# Designing a minibinder for a bacterial DUF2764 family protein

Target, a bacterial DUF2764 family protein: MDKYIYFAAQLPLLVFDKEPALTINDFLEEGRKWLSDADYALLSAVSINSTEPTGNDPAALREFKLYEKMLRDELVLYRQSLKTRQEHKPRLFAPATLKEGNPLDVEKKLLQLRWYLLSELEFGHYSDIEFLVLYYLKLQILQRLQRFDREKGKEKFLTYTELAYEQD

Starting binder: SDDDEEEDAEVDELFGSEWKRYFAIDFAAAVNPAHGREVEAAIASDSRELKRRAHRLVLKLHAETLGQGLTAFDLAP

Predicted starting complex, target first:
Amino acid sequence: MDKYIYFAAQLPLLVFDKEPALTINDFLEEGRKWLSDADYALLSAVSINSTEPTGNDPAALREFKLYEKMLRDELVLYRQSLKTRQEHKPRLFAPATLKEGNPLDVEKKLLQLRWYLLSELEFGHYSDIEFLVLYYLKLQILQRLQRFDREKGKEKFLTYTELAYEQD
Amino acid sequence: SDDDEEEDAEVDELFGSEWKRYFAIDFAAAVNPAHGREVEAAIASDSRELKRRAHRLVLKLHAETLGQGLTAFDLAP
């Protein structure tokens, strides 16, 4: 049900590994103005860290949580296969995803896998609650990527606090 | 040796920018504060050997984290 046409129409395009034009706080503050109390409670509780299904999860969120659990299970199985020196071909990623690059590169590739799934789940959702849930998950991915790309200085406020060496 | 040169290239890749160093320290500290202090001290030193040890520690901690079905973001959000 396309309840939130005006809210969704205002949302900027999100691009993987690019700074979004909209913060999570701005997104949630604007969402509170448009969303029903039930839909806002659902949206604001969405977390990329959560794999536990709830009874109120929209179908797309349920599918994302299932993928997240499968990905984590595959990480365990693959890492265990290396320790026991048994061949195991992961289903959700190529072994190179985990073997090539440093830990930060690996973390970015794992986020990119989630991004690809979220983009696929968006099909058929344009201005309903499911679209907004997927959009919020993408914003959370971009927030994590911003931690890795501090060259742009997006956390200068915290940096200024730390520069006060002589305050104590 | 050739192995040391490859390892030093990987060290430089992991610790090559300020934010990569910040990530490595924060992740290690999220596992154990003593690990965070070790990585920070190694990065600040002139010692290639200390930097190689810190690099191996970060790789080991990350592999162990993934082996638990977790990511670095689960520990250091």
């Amino acid at each position: 049900m396309d309840k939130y046409i005006y809210f969704a129409a205002q949302l900027p395009l999100l691009v993987f590994d690019k700074e979004p034009a909209l913060t999570i706080n701005d997104f949630l503050e604007e969402g509170r103005k448009w969303l029903s109390d039930a839909d806002y409670a659902l949206l604001s509780a969405v977390s990329i860290n959560s794999t536990e299904p709830t009874g109120n999860d929209p179908a797309a969120l349920r599918e994302f949580k299932l993928y997240e659990k499968m990905l984590r299970d595959e990480l365990v199985l693959y890492r265990q296969s290396l320790k026991t020196r048994q061949e195991h071909k992961p289903r959700l990623f190529a072994p190179a995803t985990l073997k090539e690059g440093n830990p930060l590169d690996v973390e970015k590739k794992l986020l990119q896998l989630r991004w690809y799934l979220l983009s696929e789940l968006e099909f058929g959702h344009y201005s309903d609650i499911e679209f907004l849930v997927l959009y919020y998950l993408k914003l959370q991915i971009l927030q994590r990527l911003q931690r890795f790309d501090r060259e742009k200085g997006k956390e200068k406020f915290l940096t200024y606090t730390e520069l006060a060496y002589e305050q104590d | 040796s050739d192995d040391d040169e490859e390892e030093d290239a990987e060290v430089d890749e992991l610790f090559g920018s300020e934010w990569k160093r910040y990530f490595a320290i924060d992740f290690a500290a999220a596992v154990n504060p003593a690990h965070g202090r070790e990585v920070e001290a190694a990065i600040a030193s002139d010692s290639r050997e200390l930097k190689r040890r810190a690099h191996r520690l970060v790789l080991k901690l990350h592999a162990e984290t993934l082996g638990q079905g977790l990511t670095a973001f689960d520990l250091a959000p």

All structures and binding outcomes here are computational predictions, not measurements.

## 1. A72F + F73I

Is the effect of A72F + F73I on predicted affinity enhancing, neutral or detrimental?

Prediction: Neutral. The starting binder remains the incumbent, the best design so far.

Both changes sit in a binder loop. Phe72 keeps alanine's contacts with target Glu107 and also reaches Phe148. Ile73 leaves the site Phe73 occupies among target Glu107, Leu111, Arg144 and Phe148, meeting Ile48, Asn49 and Arg114 instead. The new ring at 72 may partly compensate for the one lost at 73.

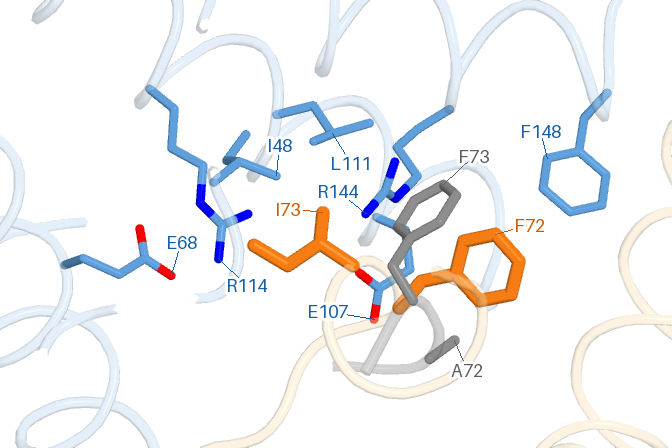
A72F and F73I near target Ile48, Glu107, Arg114 and Phe148, with old side chains gray, new ones orange and target residues blue. In every panel, a dashed line is a polar contact in that particular model; the text counts only contacts that most of the models share.

## 2. K20G + F73Q

Up, down or flat: where does K20G + F73Q take modelled binding?

Prediction: Down. The incumbent stays.

In the binder's second helix, Lys20 rests against target Leu104, which glycine only grazes. Gln73 trades most of the aromatic ring's contacts for target Ile48 and Arg114, with a hydrogen bond to the Ile48 backbone. Lost nonpolar contact at either position could explain the decline, as could glycine's tendency to loosen a helix.

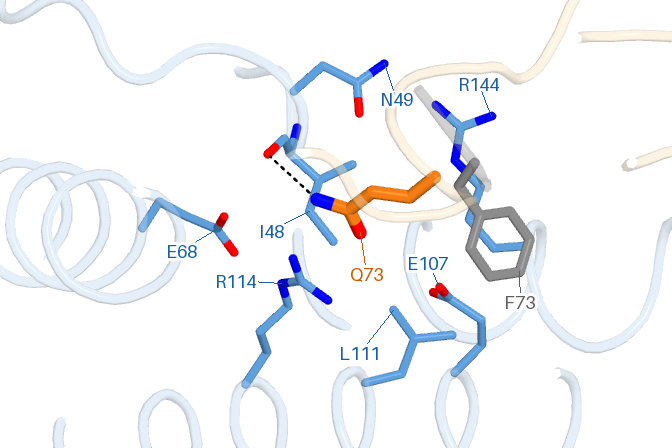
F73Q among target Ile48, Glu107, Leu111, Arg114 and Arg144.

## 3. W19S + G67D

True or false: would W19S + G67D cost the binder some of its predicted binding?

Prediction: False; it gains binding. This design becomes the incumbent.

In helix 2, Ser19 gives up tryptophan's contact with target Leu104 but hydrogen-bonds to the backbone of Phe148. In helix 4, where Gly67 scarcely reaches the target, Asp67 forms salt bridges with its Arg79 and Lys83. An acid suits that basic patch, though the two changes arrive together and neither can take sole credit.

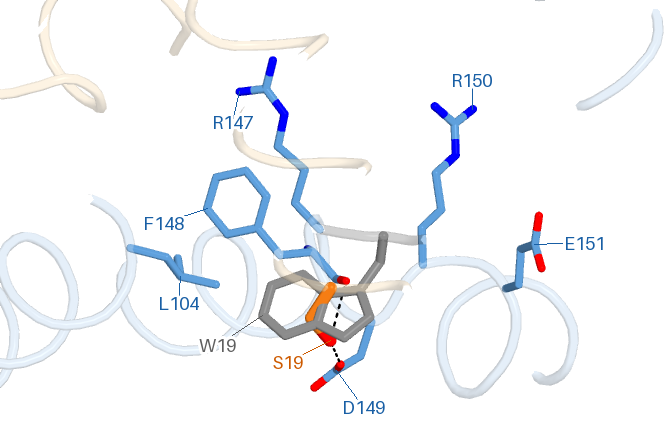
W19S beside target Leu104, Phe148 and Asp149.

## 4. F23Y + D67Y

How would you classify F23Y + D67Y for computed affinity: enhancing, neutral or detrimental?

Prediction: Strongly detrimental. Neither change is kept.

The incumbent's Phe23, in helix 2, nestles among target Pro103, Leu104, Glu107 and Phe148. The variant cannot be placed reliably on the target, so its contacts are unknown. Tyrosine at 67 removes the charge behind the salt bridges, and a hydroxyl at 23 may be awkward to bury. Either could be responsible.

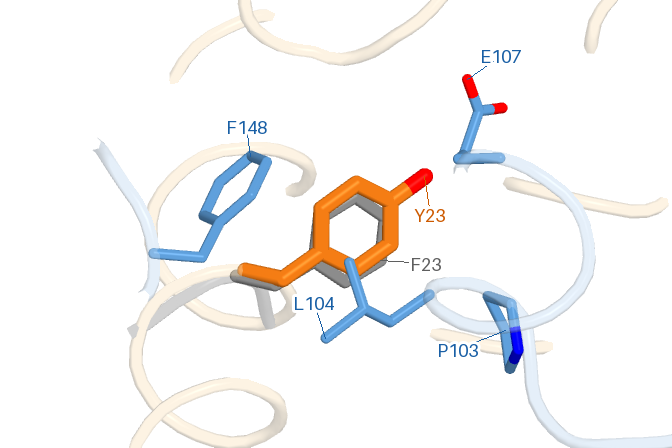
F23Y near target Pro103, Leu104, Glu107 and Phe148, with the variant overlaid on the earlier design's pose.

## 5. P77S

Does P77S leave predicted binding up, down or flat?

Prediction: Flat. The incumbent keeps proline.

The binder's last residue loses its backbone hydrogen bond to target Arg147, and serine only brushes the surface. Elsewhere, binder Tyr22 gains contact with target Arg150, while binder Phe73 exchanges some partners. These shifts appear to balance out.

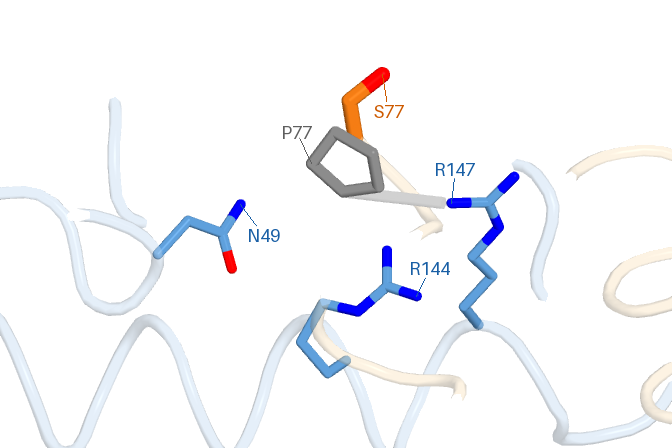
P77S near target Asn49, Arg144 and Arg147.

## 6. F23A

True or false: is F23A expected to weaken binding?

Prediction: True, and the loss is large. Phe23 stays.

Of the ring's target partners, alanine retains Leu104 but loses Pro103, Glu107 and Phe148, and the binder shifts position. This single change isolates the value of Phe23: a methyl group is probably too small to fill this largely nonpolar site.

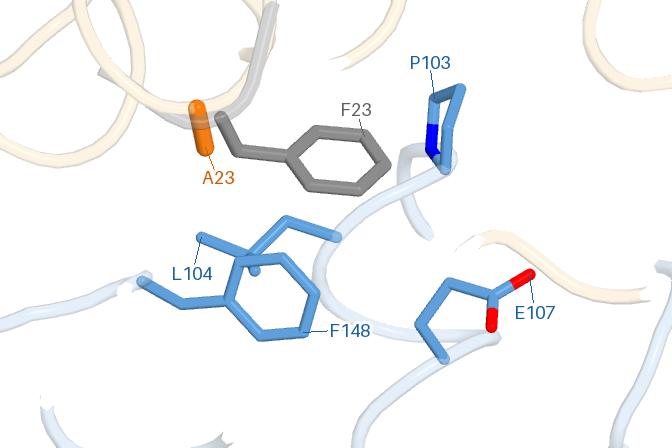
F23A facing target Pro103, Leu104, Glu107 and Phe148.

## 7. L14F

Enhancing, neutral or detrimental: what is L14F's effect on modelled affinity?

Prediction: Neutral. The incumbent is unchanged.

In helix 1, Leu14 lies against target Pro103. Phenylalanine keeps that contact and adds target Asn102, including a backbone hydrogen bond. Binder Glu13 also no longer sits near the like-charged target Asp105. The contacts look better, so they do not explain the level result.

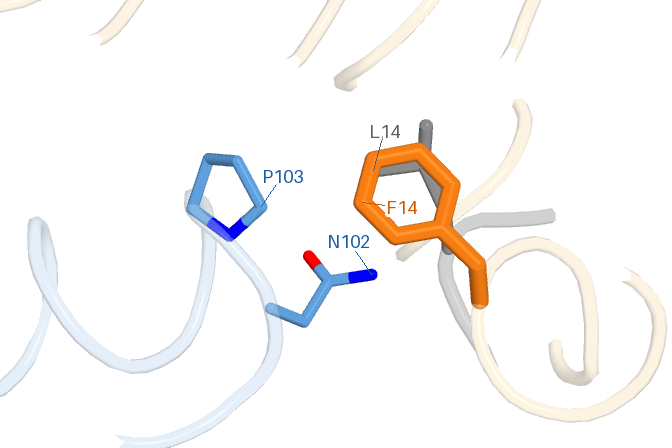
L14F beside target Asn102 and Pro103.

## 8. F23R + L66I

With F23R + L66I, does computed binding go up, go down or stay flat?

Prediction: Far down. Both changes are dropped.

In the incumbent, Phe23 fills the site by target Pro103 and Leu104, and Leu66 in helix 4 leans on target Arg79. No dependable binding arrangement emerges for the variant. Burying arginine's charge is plausibly costly, but the beta-branched Ile66 could also disturb its helix.

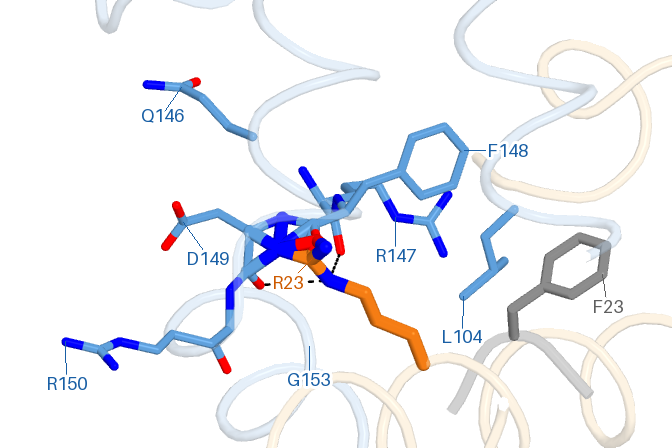
F23R with target Leu104, Arg147, Phe148 and Arg150.

## 9. F73W

True or false: would F73W give up some predicted binding?

Prediction: False; binding is retained at about the same level. The incumbent keeps Phe73.

Tryptophan meets the same target residues as phenylalanine, namely Glu107, Leu111, Arg144 and Phe148, although a backbone hydrogen bond to Arg144 disappears. This loop position seems to accommodate a larger ring without profiting from it.

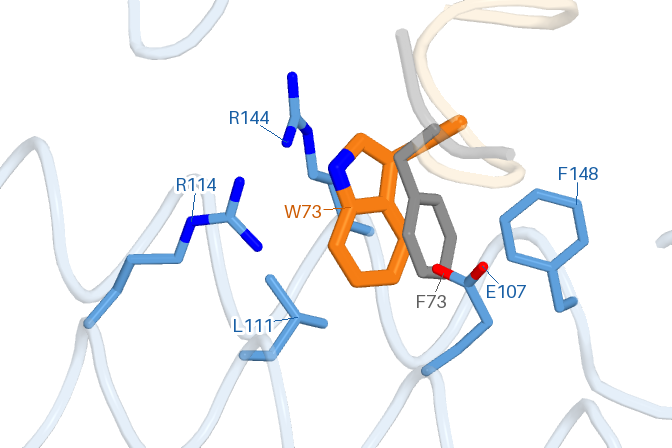
F73W among target Glu107, Leu111, Arg144 and Phe148.

## 10. F23W + D26F

Is F23W + D26F enhancing, neutral or detrimental to predicted affinity?

Prediction: Neutral. Neither change is carried forward.

Trp23 still touches target Pro103, Leu104 and Phe148, but not Glu107. One helical turn along, Phe26 exchanges aspartate's salt bridge with target Arg147 for contact with Lys156, Phe157 and Tyr160. Tryptophan may be an adequate substitute at 23, or one change may mask the other's cost.

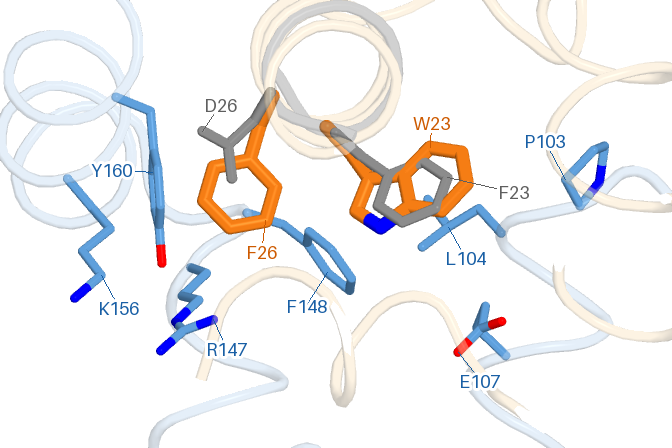
F23W and D26F near target Pro103, Arg147, Phe148, Lys156 and Tyr160, with the old binder overlaid on the new pose.

## 11. L14W + F23V

Up, down or flat: how does L14W + F23V affect modelled binding?

Prediction: Sharply down. The incumbent holds.

Trp14 keeps target Pro103 and adds Asn102, whereas Val23 reaches only Phe148. Binder Ser19 also loses its hydrogen bond to the target's backbone. The shrunken side chain at 23 is the likelier cause, given the F23A result, though this pair does not isolate it.

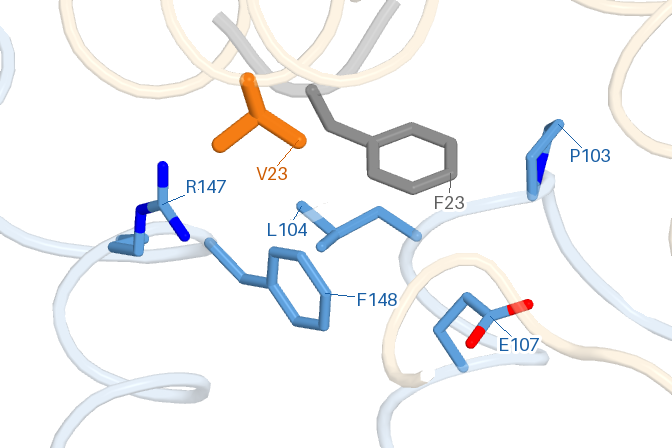
F23V near target Pro103, Leu104, Glu107 and Phe148.

## 12. A76I

True or false: does A76I reduce computed binding?

Prediction: False; binding improves. A76I joins W19S + G67D in the incumbent.

In the binder's closing loop, Ala76 makes a backbone hydrogen bond to target Arg147. Isoleucine loses that bond but settles against Arg147 and Phe148, while binder Gly69 regains a backbone hydrogen bond to target Arg72. The larger side chain probably helps by covering the aromatic ring and the nonpolar stem of arginine.

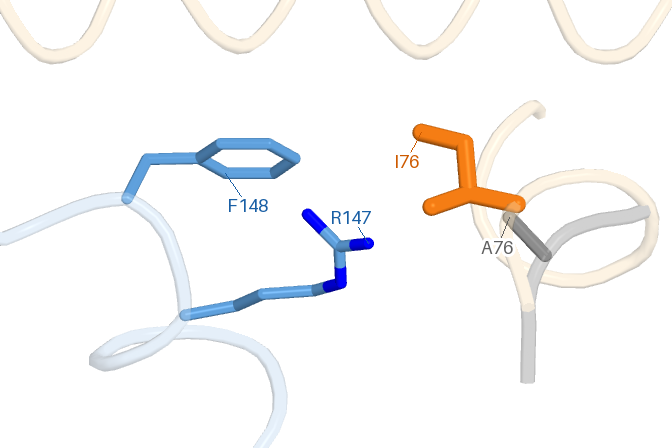
A76I beside target Arg147 and Phe148.

## 13. S19Y

Which describes the effect of S19Y on expected affinity: enhancing, neutral or detrimental?

Prediction: Enhancing. Tyr19 enters the incumbent.

Ser19 engages only target Phe148. Tyrosine extends across Leu104, Lys108, Leu145, Phe148 and Asp149, and hydrogen-bonds to the backbone of Leu145 in place of Phe148. It appears to combine aromatic contact, like the original tryptophan, with a hydrogen-bonding hydroxyl, like serine.

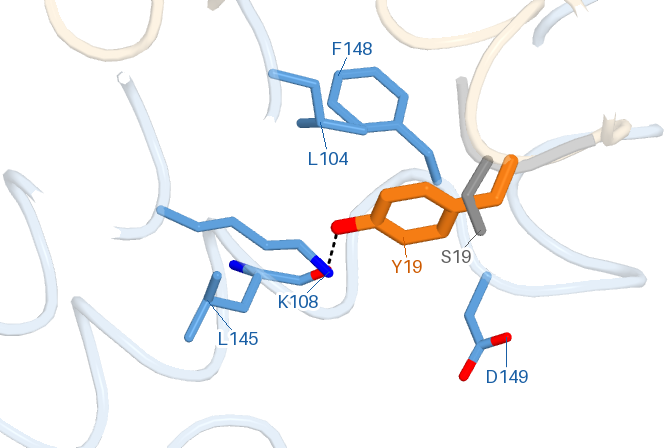
S19Y among target Leu104, Lys108, Leu145, Phe148 and Asp149, with the old binder overlaid on the new pose.

## 14. F23M

Is predicted binding up, down or flat after F23M?

Prediction: Down. The incumbent retains Phe23.

Methionine reaches target Leu104, Glu107 and Phe148 but misses Pro103. Binder Tyr19 and His62 also lose packing with target Lys108 and Glu107, respectively. Being hydrophobic seems insufficient here, as a flexible chain probably fills the site less well than a flat ring.

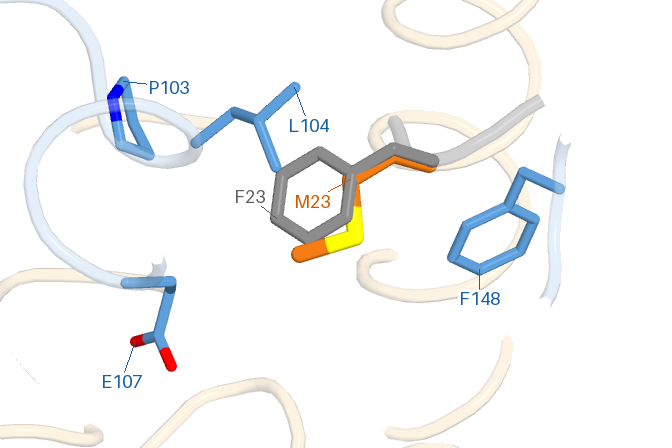
F23M facing target Pro103, Leu104, Glu107 and Phe148.

## 15. A63D

True or false: would A63D cost some modelled binding?

Prediction: False; binding stays about level. The change is not adopted.

Ala63, in helix 4, hardly reaches target Arg79, whereas aspartate forms a salt bridge with it. Binder Asp67 already pairs with that arginine, which may be why another acid adds little.

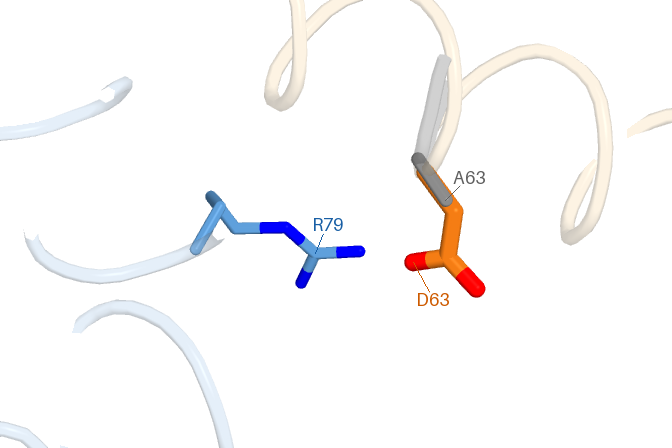
A63D beside target Arg79.

## What this target wants from a binder

The best design is design 13, which carries W19Y + G67D + A76I relative to the start. It is predicted to bind far better than the starting binder, with a confidently modelled interface.

Final binder: SDDDEEEDAEVDELFGSEYKRYFAIDFAAAVNPAHGREVEAAIASDSRELKRRAHRLVLKLHAETLDQGLTAFDLIP

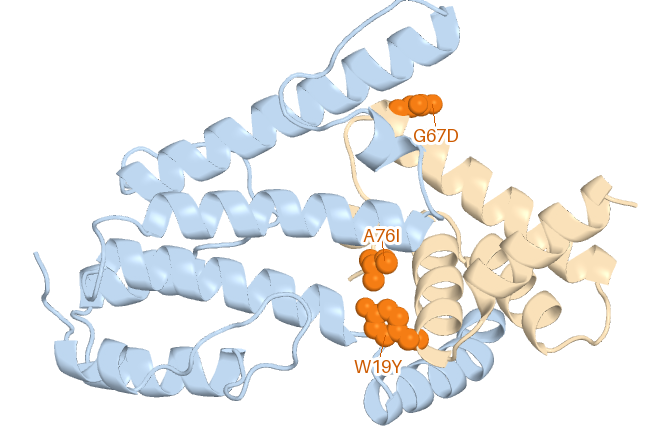
The whole final complex, with the target pale blue, the binder pale orange and side chains that differ from the start as orange spheres.

The predictions favor a cluster of large side chains around target Leu104 and Phe148. Binder position 23 prefers phenylalanine, whose ring also reaches target Pro103; tryptophan holds level in its one test, alongside D26F. Position 19 favors tyrosine, with both a ring and a hydroxyl, and position 76 favors nonpolar isoleucine over alanine. Position 73 accepts phenylalanine or tryptophan against target Leu111 and Arg144.

Polar contacts surround this cluster. The favored design pairs binder Asp67 with target Arg79 and Lys83. Binder His62 hydrogen-bonds to target Glu107, and binder Asp74 pairs with target Arg72 and Arg144, although neither position is varied here.

Above all, the predictions argue against alanine or, less severely, methionine at 23. Designs with valine, arginine or tyrosine there also fare badly, each alongside a second change, and K20G + F73Q loses ground too. Extra contacts alone, such as a ring at 14 or another acid at 63, bring no clear predicted gain.